Q: What chemical problem does this site pose?

A: The target, a bacterial anti-sigma factor antagonist, presents leucines and methionines interspersed with serines and charged residues. A binder must cover the greasy parts without leaving buried polar groups unpartnered. All structures here, and every gain, loss or tie, are computed rather than measured.

Q: The target sequence is: MDKNINGSKGPANQLGSFSIETSEDTVMRYKPVDSTNISEVRGEAEKTDIVVLKISGTIDLLTASEFQQYAMDYITKGFKYLLLDFTKLDFIDSMGLSTVLMLYQKLLESGGRMLIINPKPSIMVVLKITKVNQKILVFGTIDEAKAHIADDGQKR

The starting minibinder is: MLSFEDFGEFLRLAKEYFRETGDYEEANEYIAAAVRYFFFGGDEEDERLLEELKERIRRFRRRR

Predicted structure:
Amino acid sequence: MDKNINGSKGPANQLGSFSIETSEDTVMRYKPVDSTNISEVRGEAEKTDIVVLKISGTIDLLTASEFQQYAMDYITKGFKYLLLDFTKLDFIDSMGLSTVLMLYQKLLESGGRMLIINPKPSIMVVLKITKVNQKILVFGTIDEAKAHIADDGQKR
Amino acid sequence: MLSFEDFGEFLRLAKEYFRETGDYEEANEYIAAAVRYFFFGGDEEDERLLEELKERIRRFRRRR
């Protein structure tokens, strides 16, 4: 039954487990048009690349480096939006949170954003206690996050 | 305001501390202190923990 043994054992016996399912998508964002009156605005909508990382298991001291590598691969490919789908995330420790914050900062520096999707109540409590939810927006669904991304480009 | 490069360095130091000691809970306490210090203002205790981490790593590196 419980092959998942977290927490109370020494680190050598506490291998974190996790898996990531990825999906790539695009969202149409309209660039702000300067005030010049262009008699016809040709398809100036810009597709922006989104990657959703659906994480199962744990992000902790043992798994955070692998998670970081997956996310950094997409950041270096130029994906501006990294959506962390926490639907199946069971546990996150301080290294996991610090890794999320580090990636968040990297995305901000490249003009992108990190969004968190559908954390379980226990994870949401952790995000609130550590105040991570004050830095990173949390949405209940991917569609809500996509709507935010589309609107964010227009509000500029 | 502190450099974000310094934050990454503290994470590397905490990982090194874990490699040297196997002390998962203490490594996570150092990491939590770094998060509080760099992202949320921190306090004197967080700063003391980060200085303690630096000193412990310096001692590991000097052993021969």
């Amino acid at each position: 039954m419980d092959k998942n043994i977290n927490g109370s054992k020494g680190p050598a016996n506490q291998l974190g487990s996790f898996s990531i399912e990825t999906s790539e998508d695009t969202v149409m964002r309209y660039k702000p048009v300067d005030s010049t009156n262009i008699s016809e605005v040709r398809g100036e909508a810009e597709k922006t690349d989104i990657v959703v990382l659906k994480i199962s298991g744990t992000i902790d001291l043992l798994t955070a480096s692998e998670f970081q590598q997956y996310a950094m691969d997409y950041i270096t490919k130029g994906f501006k939006y990294l959506l962390l789908d926490f639907t199946k995330l069971d546990f996150i420790d301080s290294m996991g949170l610090s890794t999320v914050l580090m990636l968040y900062q990297k995305l901000l520096e490249s003009g992108g954003r990190m969004l968190i999707i559908n954390p379980k109540p226990s994870i949401m409590v952790v995000l609130k206690i550590t105040k991570v939810n004050q830095k990173i927006l949390v949405f209940g669904t991917i569609d809500e996050a996509k709507a935010h991304i589309a609107d964010d480009g227009q509000k500029r | 305001m502190l450099s974000f490069e310094d934050f990454g360095e503290f994470l590397r130091l905490a990982k090194e501390y874990f490699r040297e000691t196997g002390d998962y809970e203490e490594a996570n306490e150092y990491i939590a202190a770094a998060v509080r210090y760099f992202f949320f203002g921190g306090d004197e205790e967080d700063e003391r923990l980060l200085e303690e981490l630096k000193e412990r790593i310096r001692r590991f590196r000097r052993r021969r």

Mutations refer to the binder. What does N28W, in its second helix, do?

A: It ranks worse than the starting design. N28 lies against the target's D93 and hydrogen-bonds with S94, including its backbone. Tryptophan has no reliable pose, and is probably too bulky for this close polar fit.

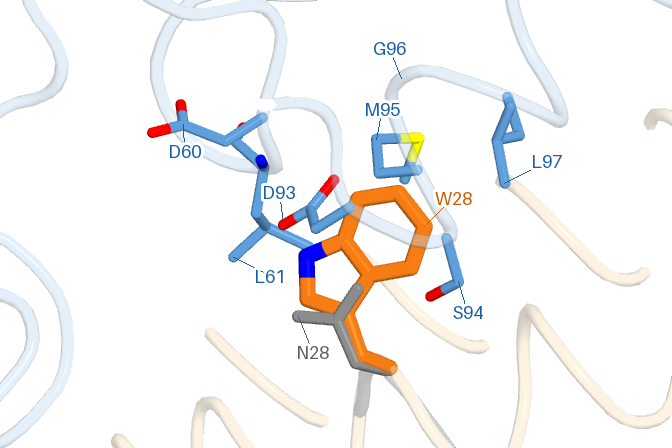
N28W overlaid on the earlier pose near the target's D93 and S94, with the old side chain gray, the new one orange and target residues blue. The close-ups each come from a single predicted structure, whose polar contacts are dashed; only those that persist from model to model count as bonds in the text.

Q: And F39I, further along that helix?

A: The variant underperforms in silico. F39 rests on the target's L101, while isoleucine cannot be placed with confidence. It is hydrophobic too, but its shorter, branched shape may not reach as well.

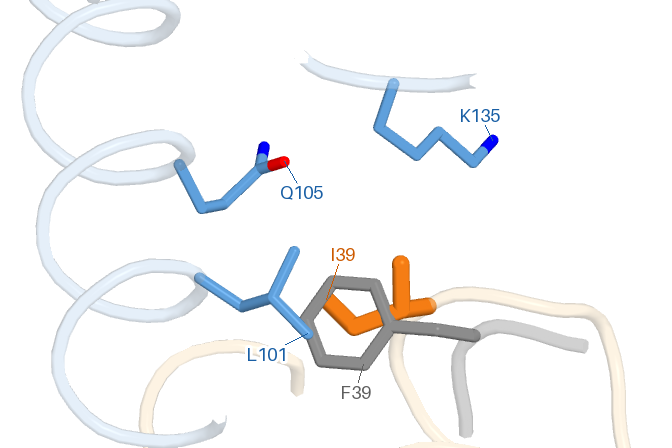
F39I beside the target's L101, Q105 and K135.

Q: What happens with F18N/F39V?

A: The pair ranks far worse, with no dependable pose. The original rings cover the target's L61 and L101, respectively. Both replacements offer less hydrophobic surface, though their effects cannot be separated.

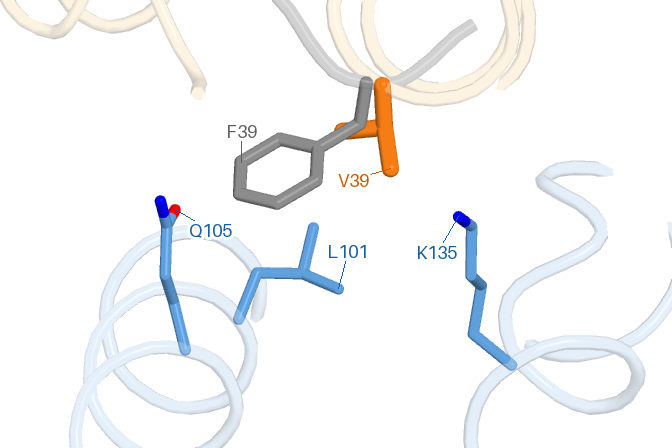
F39V near the target's L101, Q105 and K135.

Q: How does N28Y fare?

A: It is predicted to impair binding. The placement becomes uncertain, as with tryptophan. Despite its hydroxyl, tyrosine seems too long to reproduce asparagine's hydrogen bonds with the target's S94.

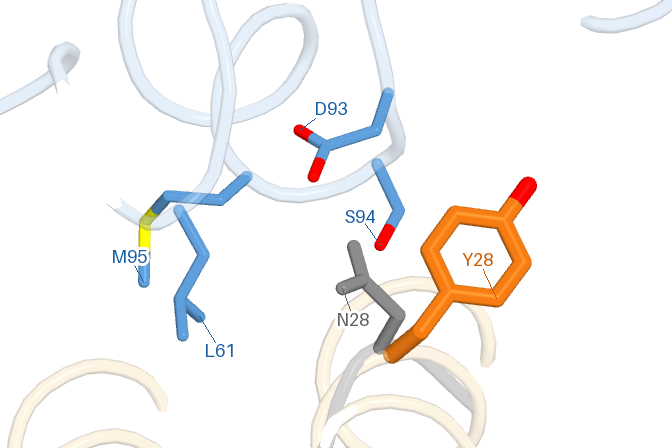
N28Y superimposed on the earlier pose by the target's D93 and S94.

Q: What about K15M, in the first helix?

A: The ranking is essentially unchanged, so the starting design stays. K15 lies against the target's M95; methionine keeps that contact and adds L61, while the binder's Y24 picks up the target's L15. A flexible, unbranched chain apparently serves here with or without a charge.

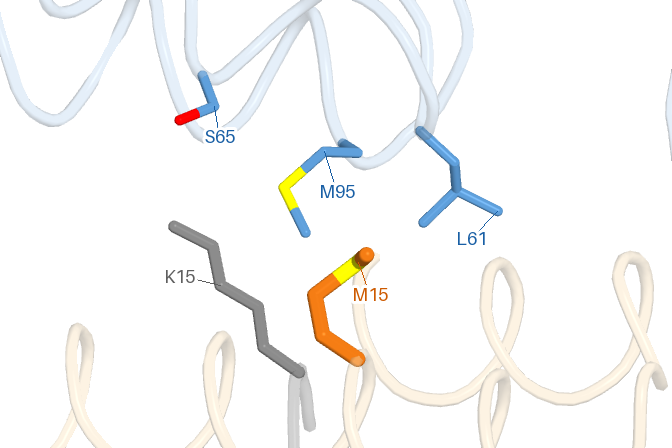
K15M with the target's L61, S65 and M95.

Q: What comes of Y24D/F40W?

A: The modelled interface deteriorates, and neither new residue has a trustworthy position. Y24 covers the target's L61 and hydrogen-bonds to D93, whereas aspartate would offer D93 a like charge. F40 lies along the target's K131 and K135, where tryptophan needs more room. Either mutation could be responsible.

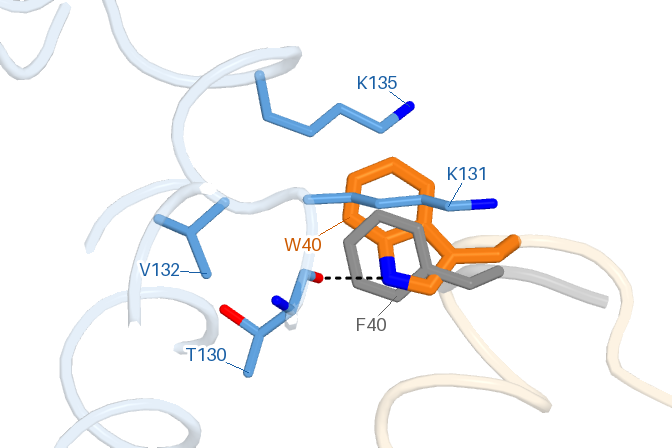
F40W near the target's K131, V132 and K135.

Q: And L11F?

A: This ranks worse. L11 sits against the target's S98, and with phenylalanine the pose is unresolved. A rigid ring may fit poorly where the binder's first helix meets the target.

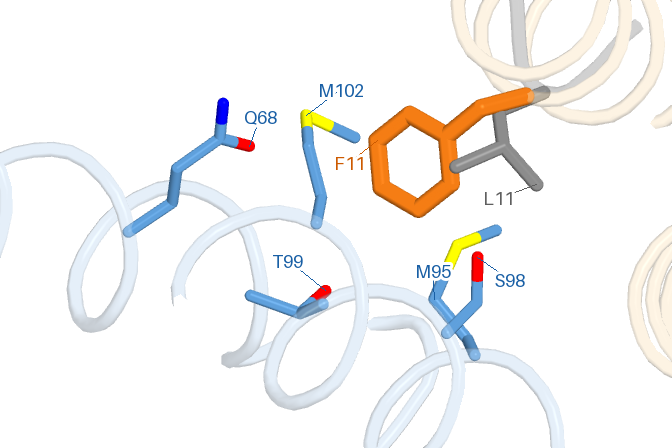
L11F among the target's M95, S98 and M102.

Q: What does F18W/N28R do?

A: It underperforms in silico and yields no convincing pose. It enlarges both the ring over the target's L61 and the residue beside D93 and S94. Arginine might pair with D93, but crowding is plausible, and neither mutation can be blamed individually.

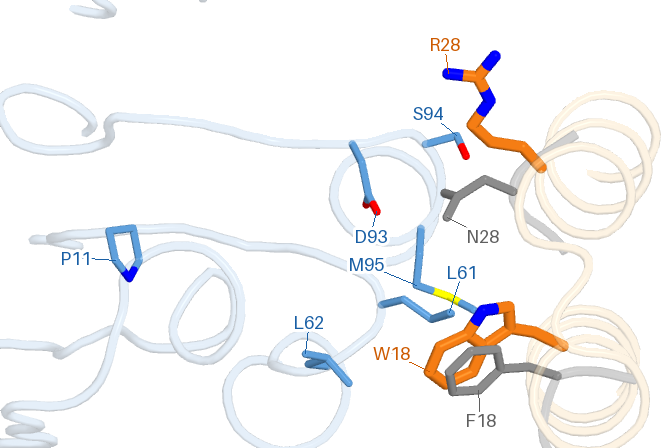
F18W and N28R near the target's L61, D93 and S94.

Q: How about F7Y?

A: F7Y is predicted to improve binding and becomes the best design so far. Tyrosine retains phenylalanine's packing against the target's S98 and M102 and adds a hydrogen bond to the S98 backbone. The gain probably comes from satisfying a polar group while keeping the ring.

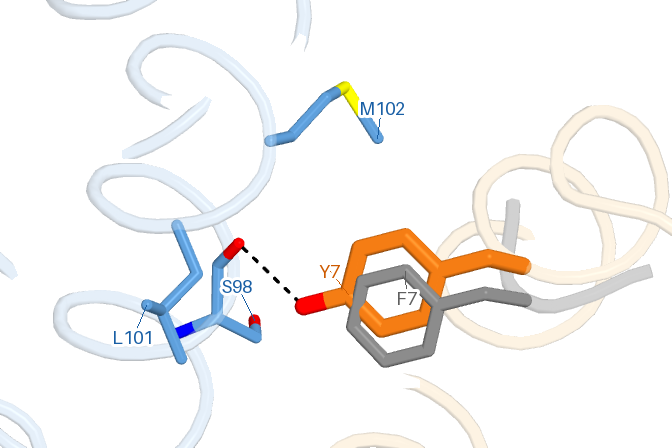
F7Y beside the target's S98, L101 and M102.

Q: Building on that design, what does F40K do?

A: It ranks far worse. Phenylalanine lies along the target's K131 and K135, whose hydrocarbon stems can support a ring. Lysine, which finds no assured pose, would bring another positive charge there, so repulsion is a likely cause.

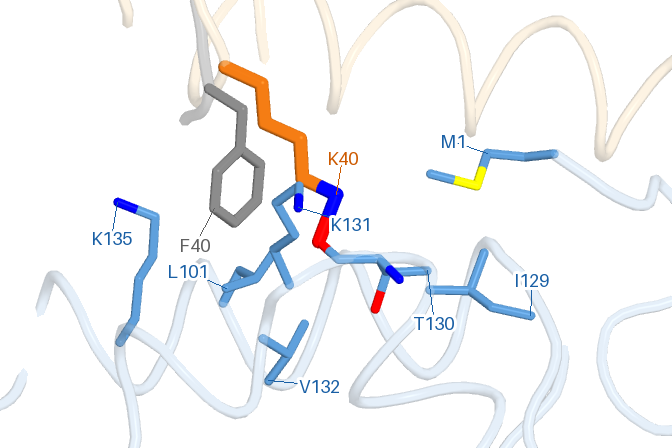
F40K near the target's K131 and K135.

Q: And F4V, near the binder's N-terminus?

A: The modelled interface deteriorates. F4 touches the target's M102 and Q105, but valine makes no lasting contact, and the binder's L11 also loses its contact with M102. Valine seems too short to bridge the gap and offers nothing in exchange.

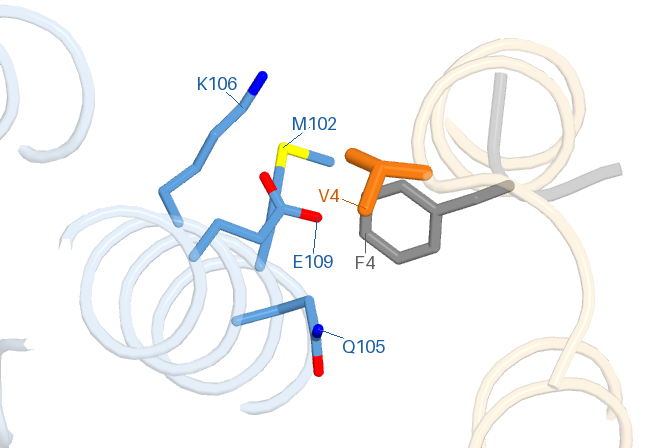
F4V with the target's M102, Q105 and K106.

Q: What about F4L/F39M?

A: Together they underperform the best design so far in silico. L4 keeps the target's M102 and Q105 and adds K106. M39 retains L101 and a backbone hydrogen bond to K135, but loses Q105. Giving up the rings may weaken packing, although this trial cannot say which mutation matters.

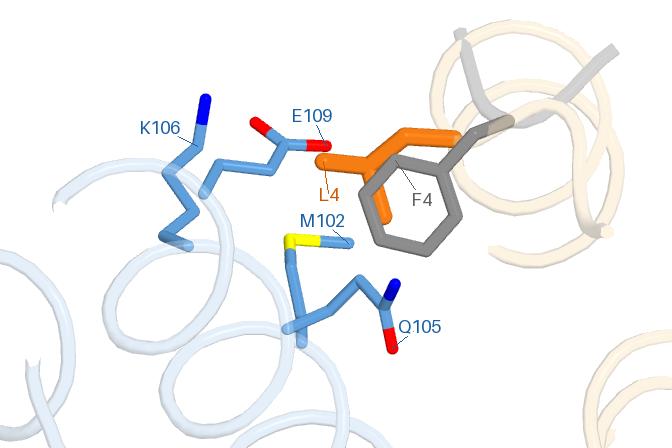
F4L alongside the target's M102, Q105 and K106.

Q: How does K15W turn out?

A: It is predicted to impair binding severely. In the best design so far, K15 touches the target's M95 and hydrogen-bonds to S65. Tryptophan leaves the pose in doubt. Since methionine is tolerated, bulk is a likelier cause than the missing charge.

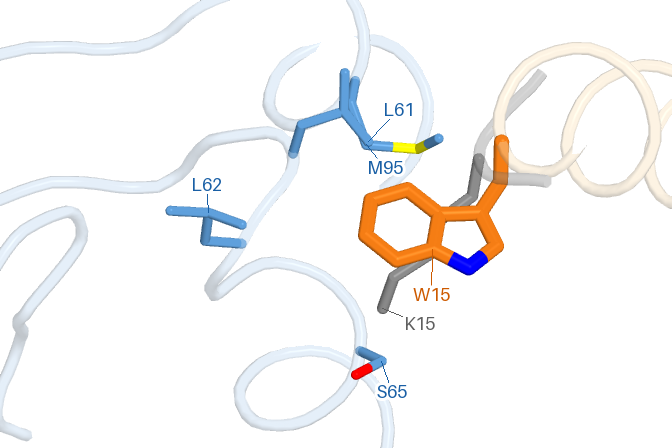
K15W near the target's L61, S65 and M95.

Q: What is the outcome for N28D?

A: It ranks far better and is carried forward with F7Y. In the preceding design, N28 touches the target's D93 and S94 and hydrogen-bonds to the S94 backbone. Aspartate keeps that bond and also bonds through its own backbone and to the serine side chain. The binder's Y7 switches from the target's S98 backbone to its side chain, and V35 loses contact with the target's L101.

Q: Why would an acid suit a spot beside the target's D93?

A: S94 begins a helix, where exposed backbone NH groups welcome a carboxylate. Aspartate also preserves asparagine's size, unlike the larger replacements. These advantages presumably outweigh the nearby like charge.

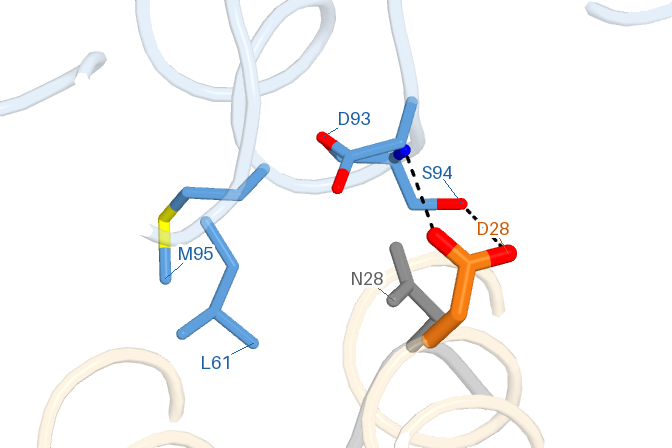
N28D beside the target's D93, S94 and M95.

Q: What does F4E/F18Y do?

A: The pair outperforms the best design so far in silico, and both mutations are kept. E4 gives up phenylalanine's contacts with the target's M102 and Q105 without a steady replacement. Y18 covers L61 as F18 does, and the binder's D28 loses its packing against S94. These contacts do not explain the gain, and neither mutation can take sole credit.

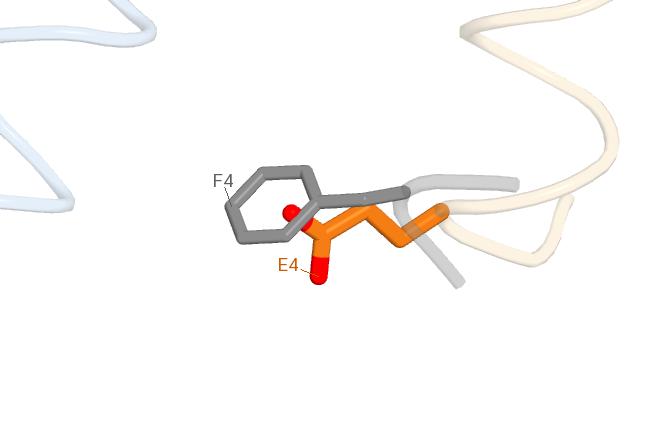
F4E with the old binder laid onto the new pose, and no target residue close enough to draw.

Q: And L2M, in the N-terminal loop?

A: It ranks better and joins the best design so far. Neither leucine nor methionine touches the target consistently, so the contacts offer no explanation.

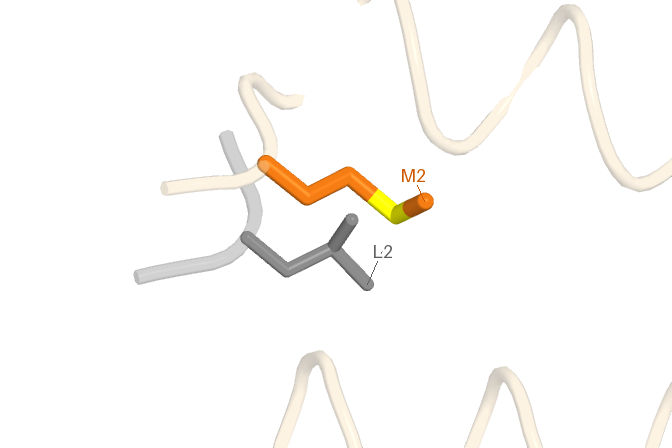
L2M, with no target residue near enough to show.

Q: What happens with F39W?

A: Predicted binding stays about level, so F39 remains. Tryptophan keeps the contacts with the target's L101, M102 and Q105 and extends to K135, but the binder's F40 loses contact with L101. The larger ring may simply gain at its neighbour's expense.

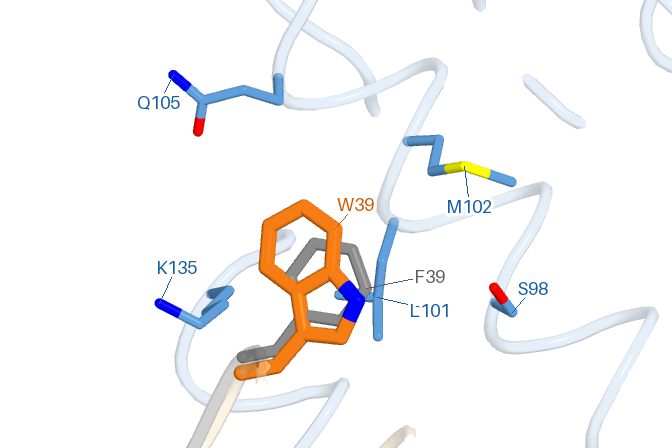
F39W among the target's L101, M102, Q105 and K135.

Q: How does Y7Q compare?

A: The modelled interface deteriorates. Y7 hydrogen-bonds to the target's S98 and covers M102, whereas glutamine loses the bond and only grazes M102. The binder's F39 gains a backbone hydrogen bond to K135, evidently too little to compensate. Polarity without the ring appears insufficient.

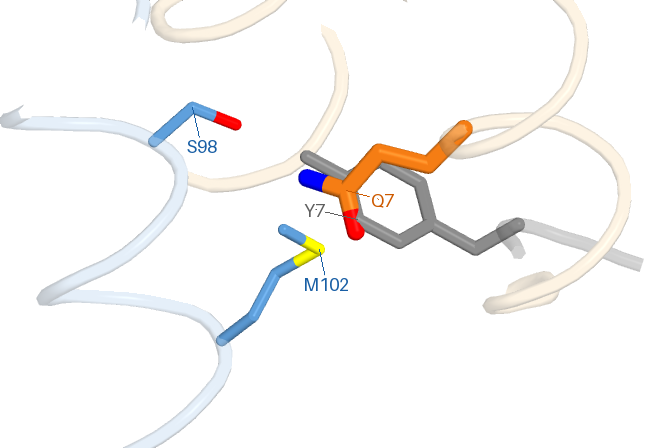
Y7Q beside the target's S98 and M102.

Q: And L11E?

A: It ranks far worse. Glutamate keeps leucine's contact with the target's M95 and adds a hydrogen bond to S98. The binder's Y7, D28 and F39 also gain contacts, with S98, S94 and K135 respectively. The added contacts do not account for the decline; burying a charge beside methionine may cost more than they return.

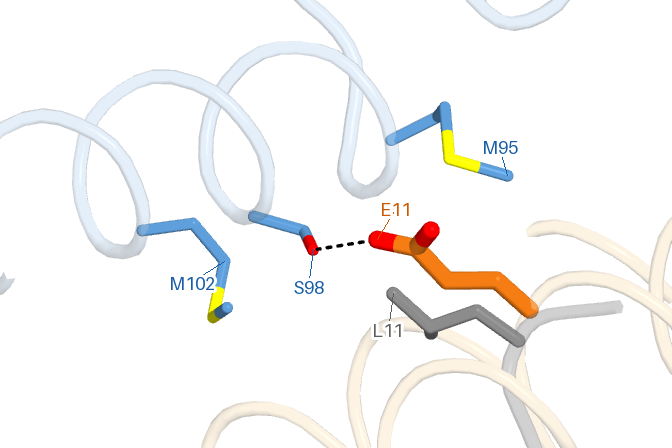
L11E near the target's M95, S98 and M102.

Q: Which design comes out best overall?

A: The one carrying L2M/F4E/F7Y/F18Y/N28D ranks far better than the start and has a confidently predicted interface. Its sequence is: MMSEEDYGEFLRLAKEYYRETGDYEEADEYIAAAVRYFFFGGDEEDERLLEELKERIRRFRRRR

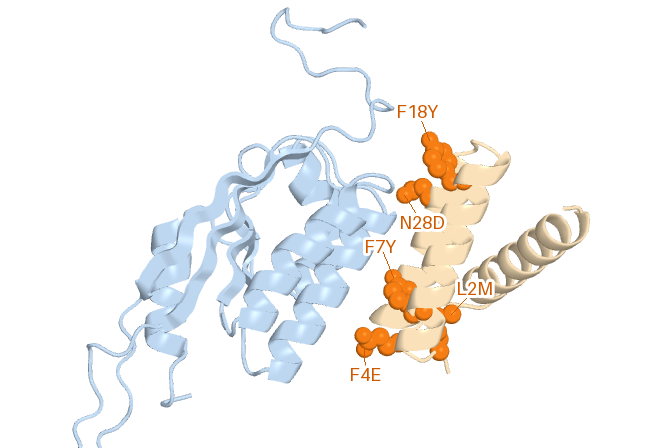
The whole final complex, with the target pale blue, the binder pale orange and side chains differing from the start as orange spheres.

Q: What does this target want from a binder?

A: The predictions favor hydrophobic packing anchored by well-placed hydrogen bonds. Binder position 28 is best as aspartate, gripping the target's S94, and position 7 as tyrosine, bonding to S98 while covering M102. Position 11 suits leucine against M95, and position 15 a flexible lysine or methionine. Position 39 prefers an aromatic ring over L101, and position 40 phenylalanine along K131 and K135.

Less firmly established are the binder's Y18 over L61 and Y24 bonding to D93, tested only in pairs, and the untested I31 and V35, which lie against S94, M95 and S98. E4 forms a salt bridge with the target's K106 in the final model, though it is also near E109 and that pairing is not seen when E4 first appears.

The predictions disfavor large side chains at 28, phenylalanine or glutamate at 11, tryptophan at 15, glutamine at 7, valine at 4, short branched residues at 39 and lysine at 40. Extra contacts alone do not make a design rank better.